The site on this PRC-barrel domain-containing protein from Halobacteria poses a problem of mixed chemistry. It offers several carboxylates, a pair of arginines, exposed backbone and only a little hydrophobic surface, so a binder has to replace the water around polar groups with few opportunities to bury anything greasy. All structures and outcomes here come from prediction, and none from measurement.

The target sequence: MTVELSKGDREKTVVSGNERIGVVTDVRGGRAYVDPEWDNVDEGLRETLDWTEDDDAHTVEESAFATAQNDELRLRSDLF

The starting design, a helical minibinder of 82 residues: SDRRPFRRALRLNREVRVAVAAKRESGGSPAIEARIEELRRLAERESPGLERAIRRARGEDPSLARLMAQILRNIRRLLAAN

Backbone model:
């Protein structure tokens, strides 16, 4: 439960299971700002992340990530 | 600190999502409705402890506290809508 995000995580891909759900565009305040790939973000995932397509920003709390390896940030499987 | 309320909240979230998905796919049944009502009661019982744990975590791990608050909001939203 200890992924700590930094600006170095910009451009990494956010993944849930086998789906690439978006790309990190910024990190601040303990949150990843994500440009979503909406075709890969199903209804359940949208609800859990509290994402709506017309929101001004789409964020993921750093505590929601299980791993930060290579070019990927993987969401915790017990959340999504 | 004690993370058991958070682990129970994560399990509750998964159980609520499964039950709501089953209702949406099937249009509902007495068994599904009974399960959702059971989860509603469980959420009511678990909420005070979870809320206290969230408050305690805000100073130590603000991201975890915000995540758990988001999870609790999601649980409540799904149960209210179904």
């Amino acid at each position: 439960m200890t992924v700590e995000l930094s600006k170095g995580d910009r451009e990494k891909t956010v993944v849930s299971g086998n789906e690439r759900i978006g790309v990190v565009t910024d990190v601040r305040g303990g949150r990843a700002y994500v440009d979503p790939e909406w075709d890969n973000v199903d209804e359940g995932l949208r609800e859990t992340l509290d994402w709506t397509e017309d929101d001004d920003a789409h964020t993921v709390e750093e505590s929601a990530f299980a791993t930060a390896q290579n070019d990927e940030l993987r969401l915790r499987s017990d959340l999504f | 600190s004690d993370r058991r309320p958070f682990r129970r909240a994560l399990r509750l979230n998964r159980e609520v999502r499964v039950a709501v998905a089953a209702k949406r796919e099937s249009g509902g049944s007495p068994a599904i409705e009974a399960r959702i009502e059971e989860l509603r009661r469980l959420a009511e019982r678990e909420s005070p402890g979870l809320e206290r744990a969230i408050r305690r975590a805000r100073g130590e791990d603000p991201s975890l506290a915000r995540l758990m608050a988001q999870i609790l909001r999601n649980i409540r939203r799904l149960l209210a809508a179904n």

The first variant changes binder Ser63 to Lys. This serine, in helix 3, hydrogen-bonds to target Glu61, to the target's own Ser63, and to the backbone of target Glu62 and Ser63. Predicted binding is far weaker, and the start remains the best design so far. No reliable pose emerges, but lysine is probably too long to reproduce those bonds.

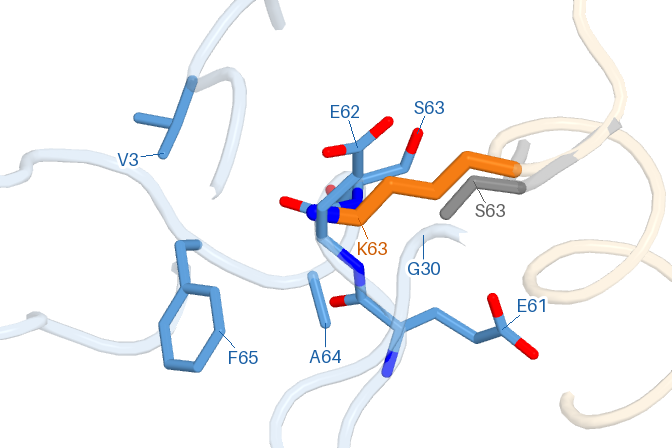
Ser63 to Lys, overlaid on the starting pose, with the old side chain gray, the new one orange, and target residues including Glu61, Glu62 and Ser63 blue. These views use one predicted model apiece and draw its polar contacts as dashes; some don't hold up in repeat predictions, and the text doesn't count them.

Leu78 to Asn alters a helix 3 residue that only grazes target Glu47. The mutation is predicted to destabilize the complex severely, leaving the binder's placement uncertain. So slight a contact does not explain this, and the leucine may instead support the binder's fold.

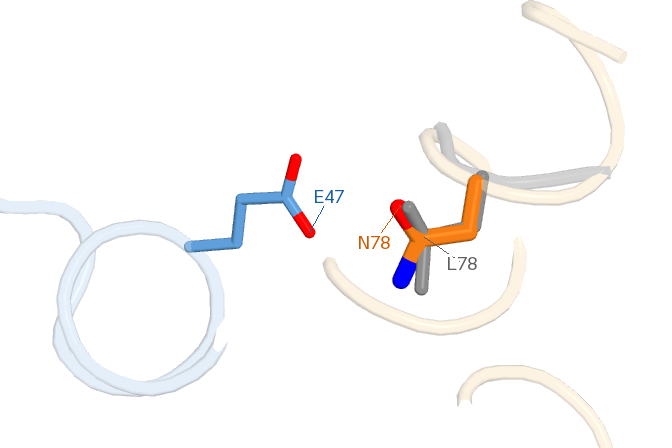
Leu78 to Asn, superposed on the starting pose beside target Glu47.

Arg66 to Leu replaces a helix 3 side chain that lies against target Arg31 and Glu61. Despite the like charge nearby, it forms a salt bridge with that glutamate and a hydrogen bond to the backbone of target Gly29. Predicted binding is greatly reduced, with no dependable pose. Leucine could pack here, but presumably cannot make up for the polar interactions.

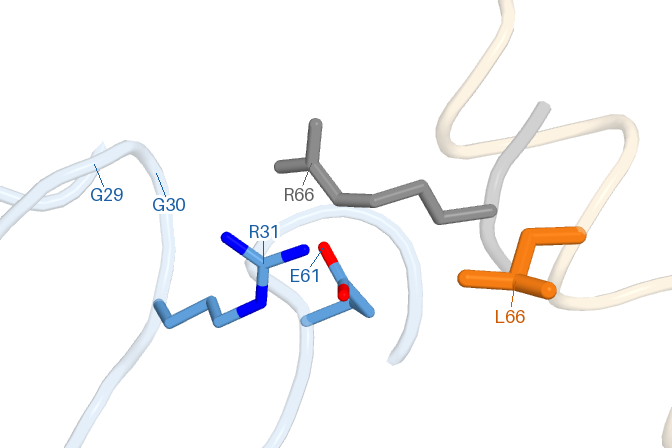
Arg66 to Leu, with target Gly29, Gly30, Arg31 and Glu61.

Arg66 to Gln puts a neutral, polar group in place of the same partner of target Glu61 and Gly29. Again predicted binding is much weaker and the arrangement unresolved. Together, the two substitutions suggest that arginine's reach and positive charge matter here.

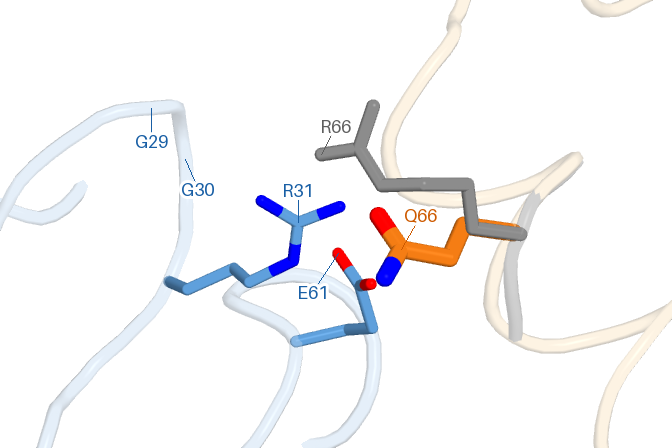
Arg66 to Gln, laid over the starting pose near target Gly29, Arg31 and Glu61.

Binder Ser63 to Ala removes the hydroxyl that bonds to the target stretch from Glu61 to Ser63. This is predicted to destabilize the complex greatly, and no clear binding mode remains. Alanine should fit easily, which points to the hydroxyl itself as important.

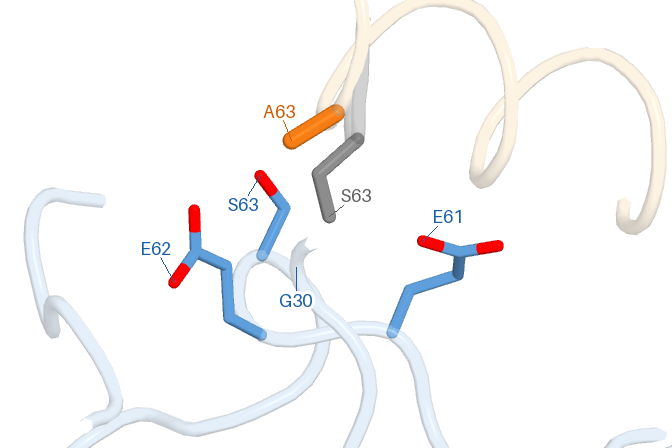
Ser63 to Ala on the starting pose, with target Glu61, Glu62 and Ser63.

Leu78 to Phe places an aromatic ring where the binder just brushes target Glu47. Predicted binding falls sharply, and the model cannot place the binder with confidence. Since asparagine fares similarly, leucine's particular shape may count, perhaps within the helical bundle.

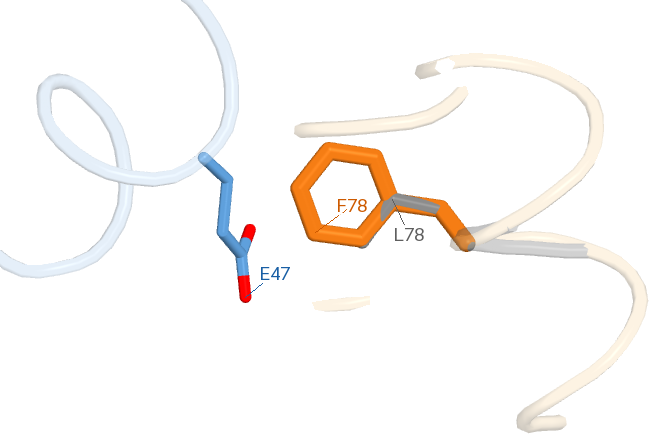
Leu78 to Phe, overlaid on the starting pose next to target Glu47.

Binder Ser63 to Arg trades the hydroxyl bonded to target Glu61 and its neighbours for a guanidinium group. The variant has far weaker predicted binding and no trustworthy pose. As with lysine, a complementary charge seems no substitute for short, well-aimed hydrogen bonds.

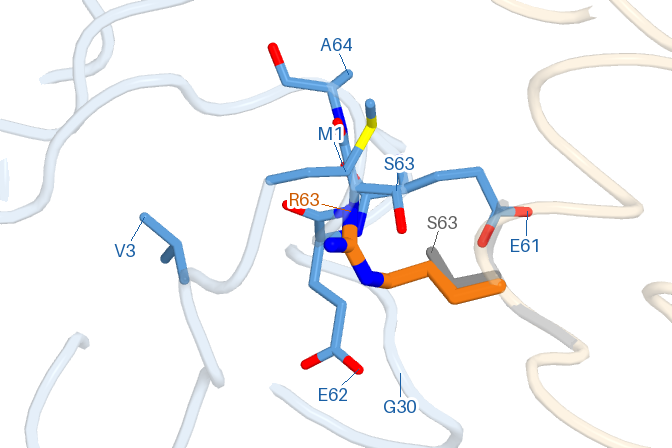
Ser63 to Arg, superposed on the starting pose, with target residues including Glu61, Glu62 and Ser63.

Arg73 to Glu reverses a charge on helix 3 that makes only glancing contact with target Asp50. Predicted binding is heavily reduced, and the geometry is uncertain. Repulsion from this acidic target is a plausible cause, since charges interact without touching.

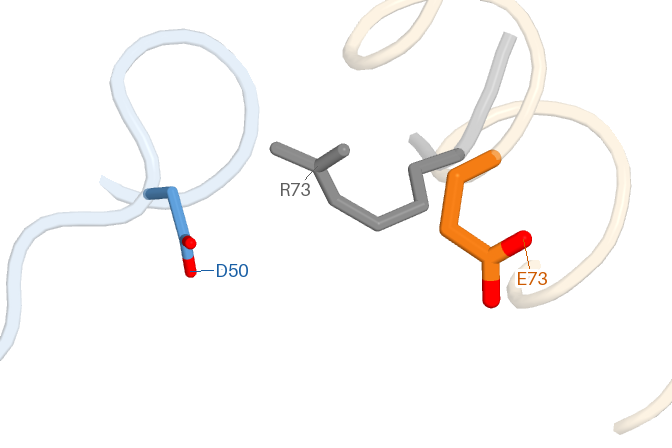
Arg73 to Glu beside target Asp50.

In helix 1, Arg24 to Trp replaces the salt-bridge partner of target Glu47. The mutation is predicted to be strongly destabilizing for the complex. There is no firm pose to inspect, but an indole cannot pair with a carboxylate as arginine does, and its bulk may add to the cost.

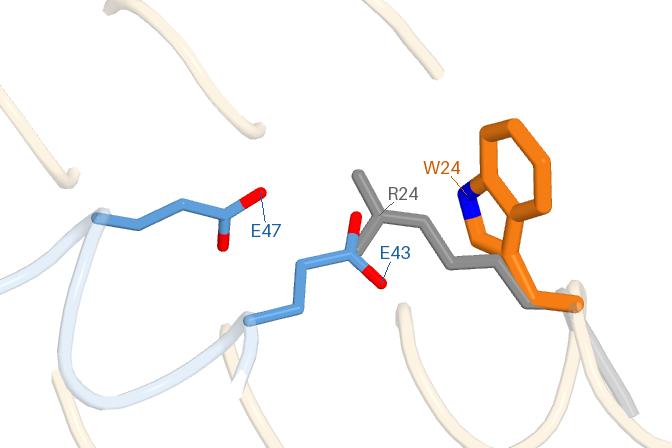
Arg24 to Trp on the starting pose, with target Glu43 and Glu47.

Binder Ser63 to Asn offers an amide to the groups on target Glu61, Glu62 and Ser63 that the serine engages. Predicted binding is far weaker, without a settled pose. Even a modest hydrogen-bonding side chain apparently lacks the geometry that serine provides.

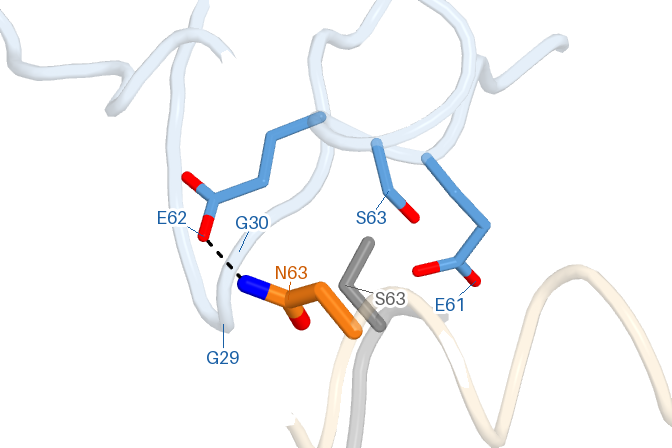
Ser63 to Asn, with target Gly29, Gly30, Glu61, Glu62 and Ser63.

Next door, binder Leu64 to Val changes a residue that rests against target Ser63 and hydrogen-bonds to it through its own backbone. Predicted binding is reduced, and the placement is unreliable. Valine keeps the backbone group, but its shorter, β-branched side chain may pack less well and suit the helix poorly.

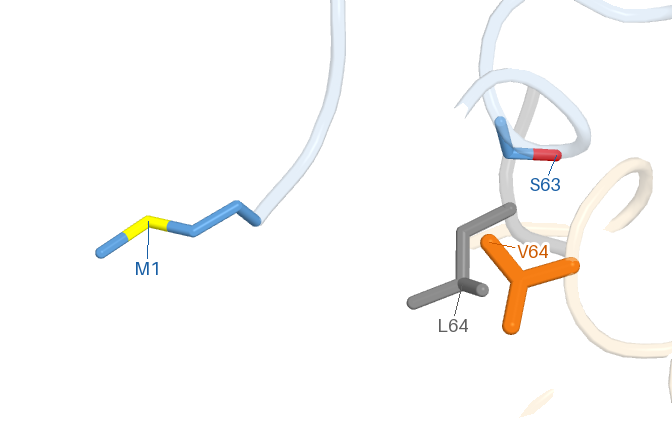
Leu64 to Val, with target Met1 and Ser63.

Leu50 to Phe lies in helix 2, where the leucine has no consistent contact with the target. A large loss of binding is predicted, with no well-defined complex. Interface contacts offer no explanation, though the larger ring might disturb the binder's core.

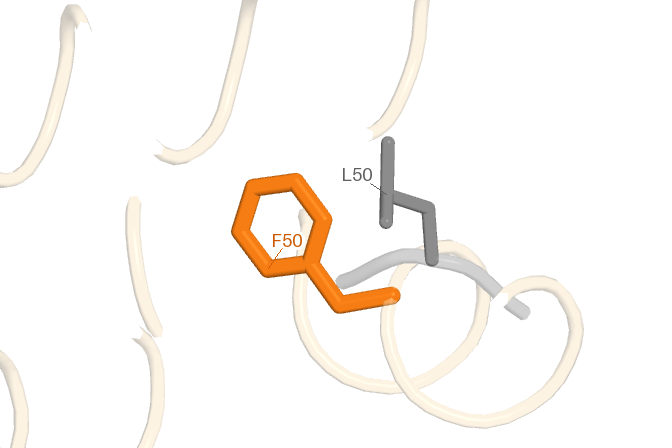
Leu50 to Phe, with no target residue near enough to draw.

Gln70 to Ile exchanges a helix 3 amide that hydrogen-bonds to the backbone of target Thr48. This is predicted to destabilize the complex. The pose is doubtful, but a hydrocarbon side chain would likely leave that backbone group short of a partner.

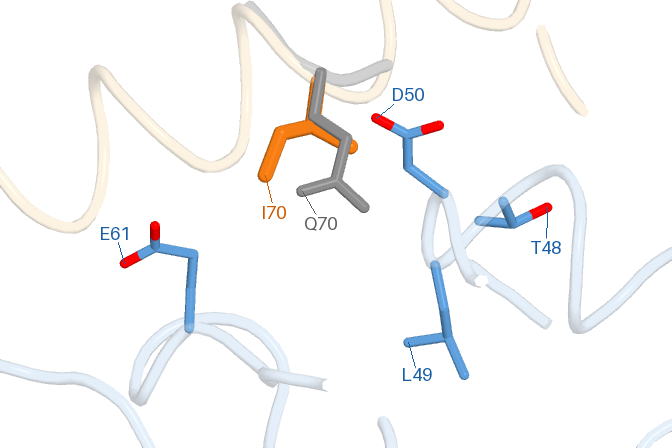
Gln70 to Ile, laid over the starting pose near target Thr48, Leu49, Asp50 and Glu61.

Ile71 to Glu introduces a charge where helix 3 packs against target Leu79. Predicted binding is much reduced, and no convincing arrangement appears. The probable cost is stripping water from a carboxylate at one of the site's few hydrophobic spots.

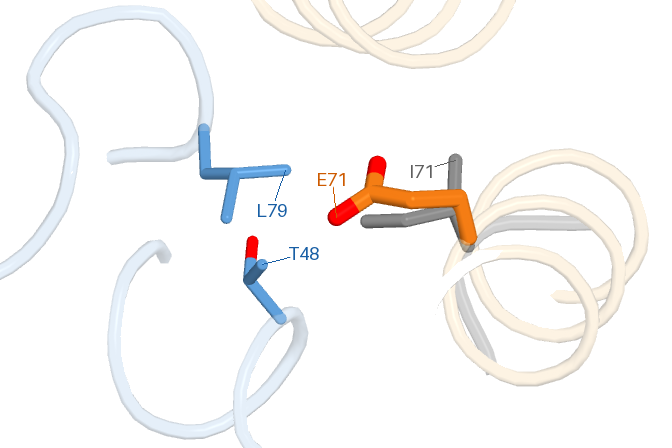
Ile71 to Glu on the starting pose, with target Thr48 and Leu79.

Leu10 to Tyr changes the helix 1 residue that also leans on target Leu79. Predicted binding is weaker, so the unmodified start is still the best design so far. The new contacts cannot be read reliably, but tyrosine may be too bulky for this aliphatic contact.

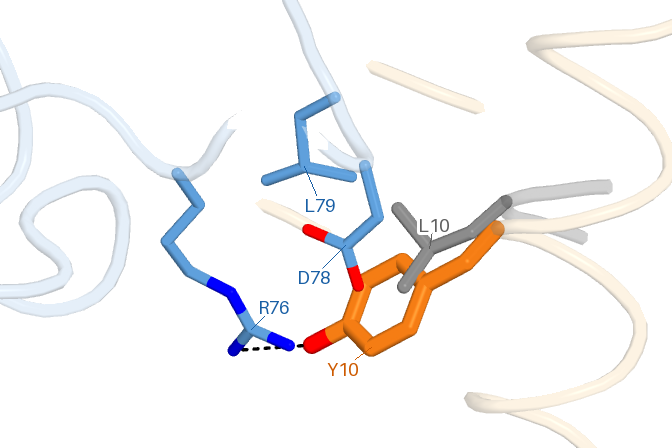
Leu10 to Tyr, with target Arg76, Asp78 and Leu79.

Phe6 to Leu, a turn earlier in helix 1, replaces a ring with no persistent target contact. The mutation is predicted to stabilize the complex and is carried forward. Leu6 itself only skims target Arg76, but binder Leu10 now packs against target Asp78, and binder Asn13 hydrogen-bonds to target Thr48. Meanwhile binder Arg3 comes close to the like-charged target Arg76, and binder Leu64 and Leu67 lose their packing against target Ser63 and Leu79, respectively. The smaller side chain may let helix 1 settle more favorably against the target.

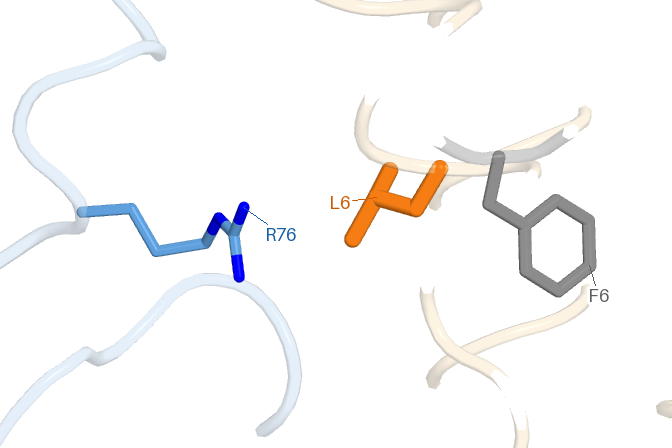
Phe6 to Leu beside target Arg76.

On that Leu6 background, Asn74 to Tyr replaces a helix 3 amide that hydrogen-bonds to the backbone of target Glu47 and Thr48. Predicted binding is weaker than for the best design so far, so Asn74 stays. The tyrosine lies against target Glu47 without those bonds. Binder Asn13 also loses its bond to target Thr48, while binder Ser63 gains one to the backbone of target Gly30. Ring packing appears not to repay the lost polar contacts.

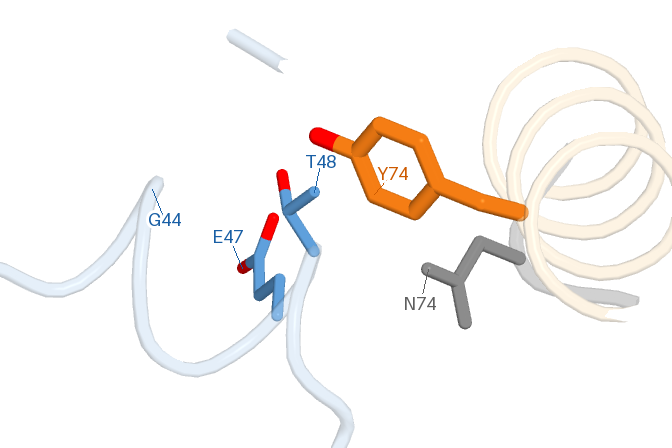
Asn74 to Tyr, with target Gly44, Glu47 and Thr48.

Arg3 to Gln, also made with Leu6 in place, changes a helix 1 residue that hydrogen-bonds to the backbone of target Ser63 and sits close to target Arg76. Predicted binding is greatly improved, and the mutation is kept. Gln3 gives up the backbone contact and hydrogen-bonds to target Arg76 instead. The likely gain comes from turning a repulsion between positive charges into a favorable polar interaction.

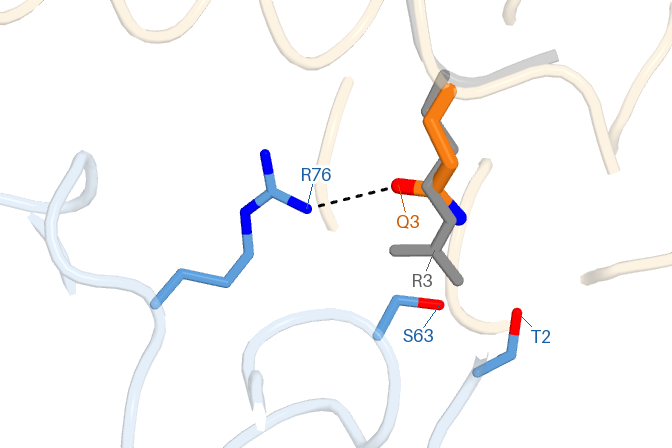
Arg3 to Gln, with target Thr2, Ser63 and Arg76.

The best design overall carries Phe6 to Leu and Arg3 to Gln, with a confidently modelled interface and far stronger predicted binding than the start.

Its sequence: SDQRPLRRALRLNREVRVAVAAKRESGGSPAIEARIEELRRLAERESPGLERAIRRARGEDPSLARLMAQILRNIRRLLAAN

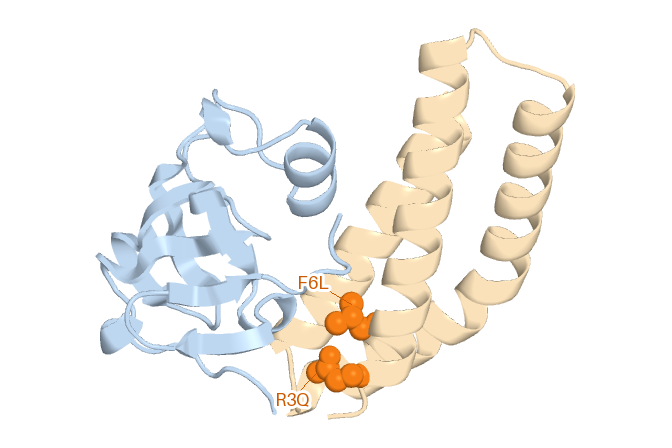
The final complex, with the target pale blue, the binder pale orange, and the mutated side chains Gln3 and Leu6 as orange spheres.

Against this target, the predictions favor precise polar contacts from helix 3. Binder Ser63 supplies a small hydroxyl to the target stretch from Glu61 to Ser63, and every replacement tried is far worse. Binder Arg66 brings a long cationic side chain to target Glu61 and Gly29, and amides at binder positions 70 and 74 suit the backbone around target Thr48. Among these polar residues, leucine is preferred at binder position 64 and isoleucine at 71. Binder Leu67 packs against target Glu61, Ser63 and Ala64, although no variant tests it.

On helix 1, the predictions favor a neutral hydrogen-bonding residue at position 3 and leucine at position 6, both meeting target Arg76 in the final model. They also favor Leu10 against target Asp78 and Leu79, and Arg24 paired with target Glu47. They argue against a positive charge beside target Arg76, a carboxylate facing target Leu79 or Asp50, and aromatic rings at any position where one was compared. Binder Leu50 and Leu78 are best left alone too, even though they make little or no contact with the target.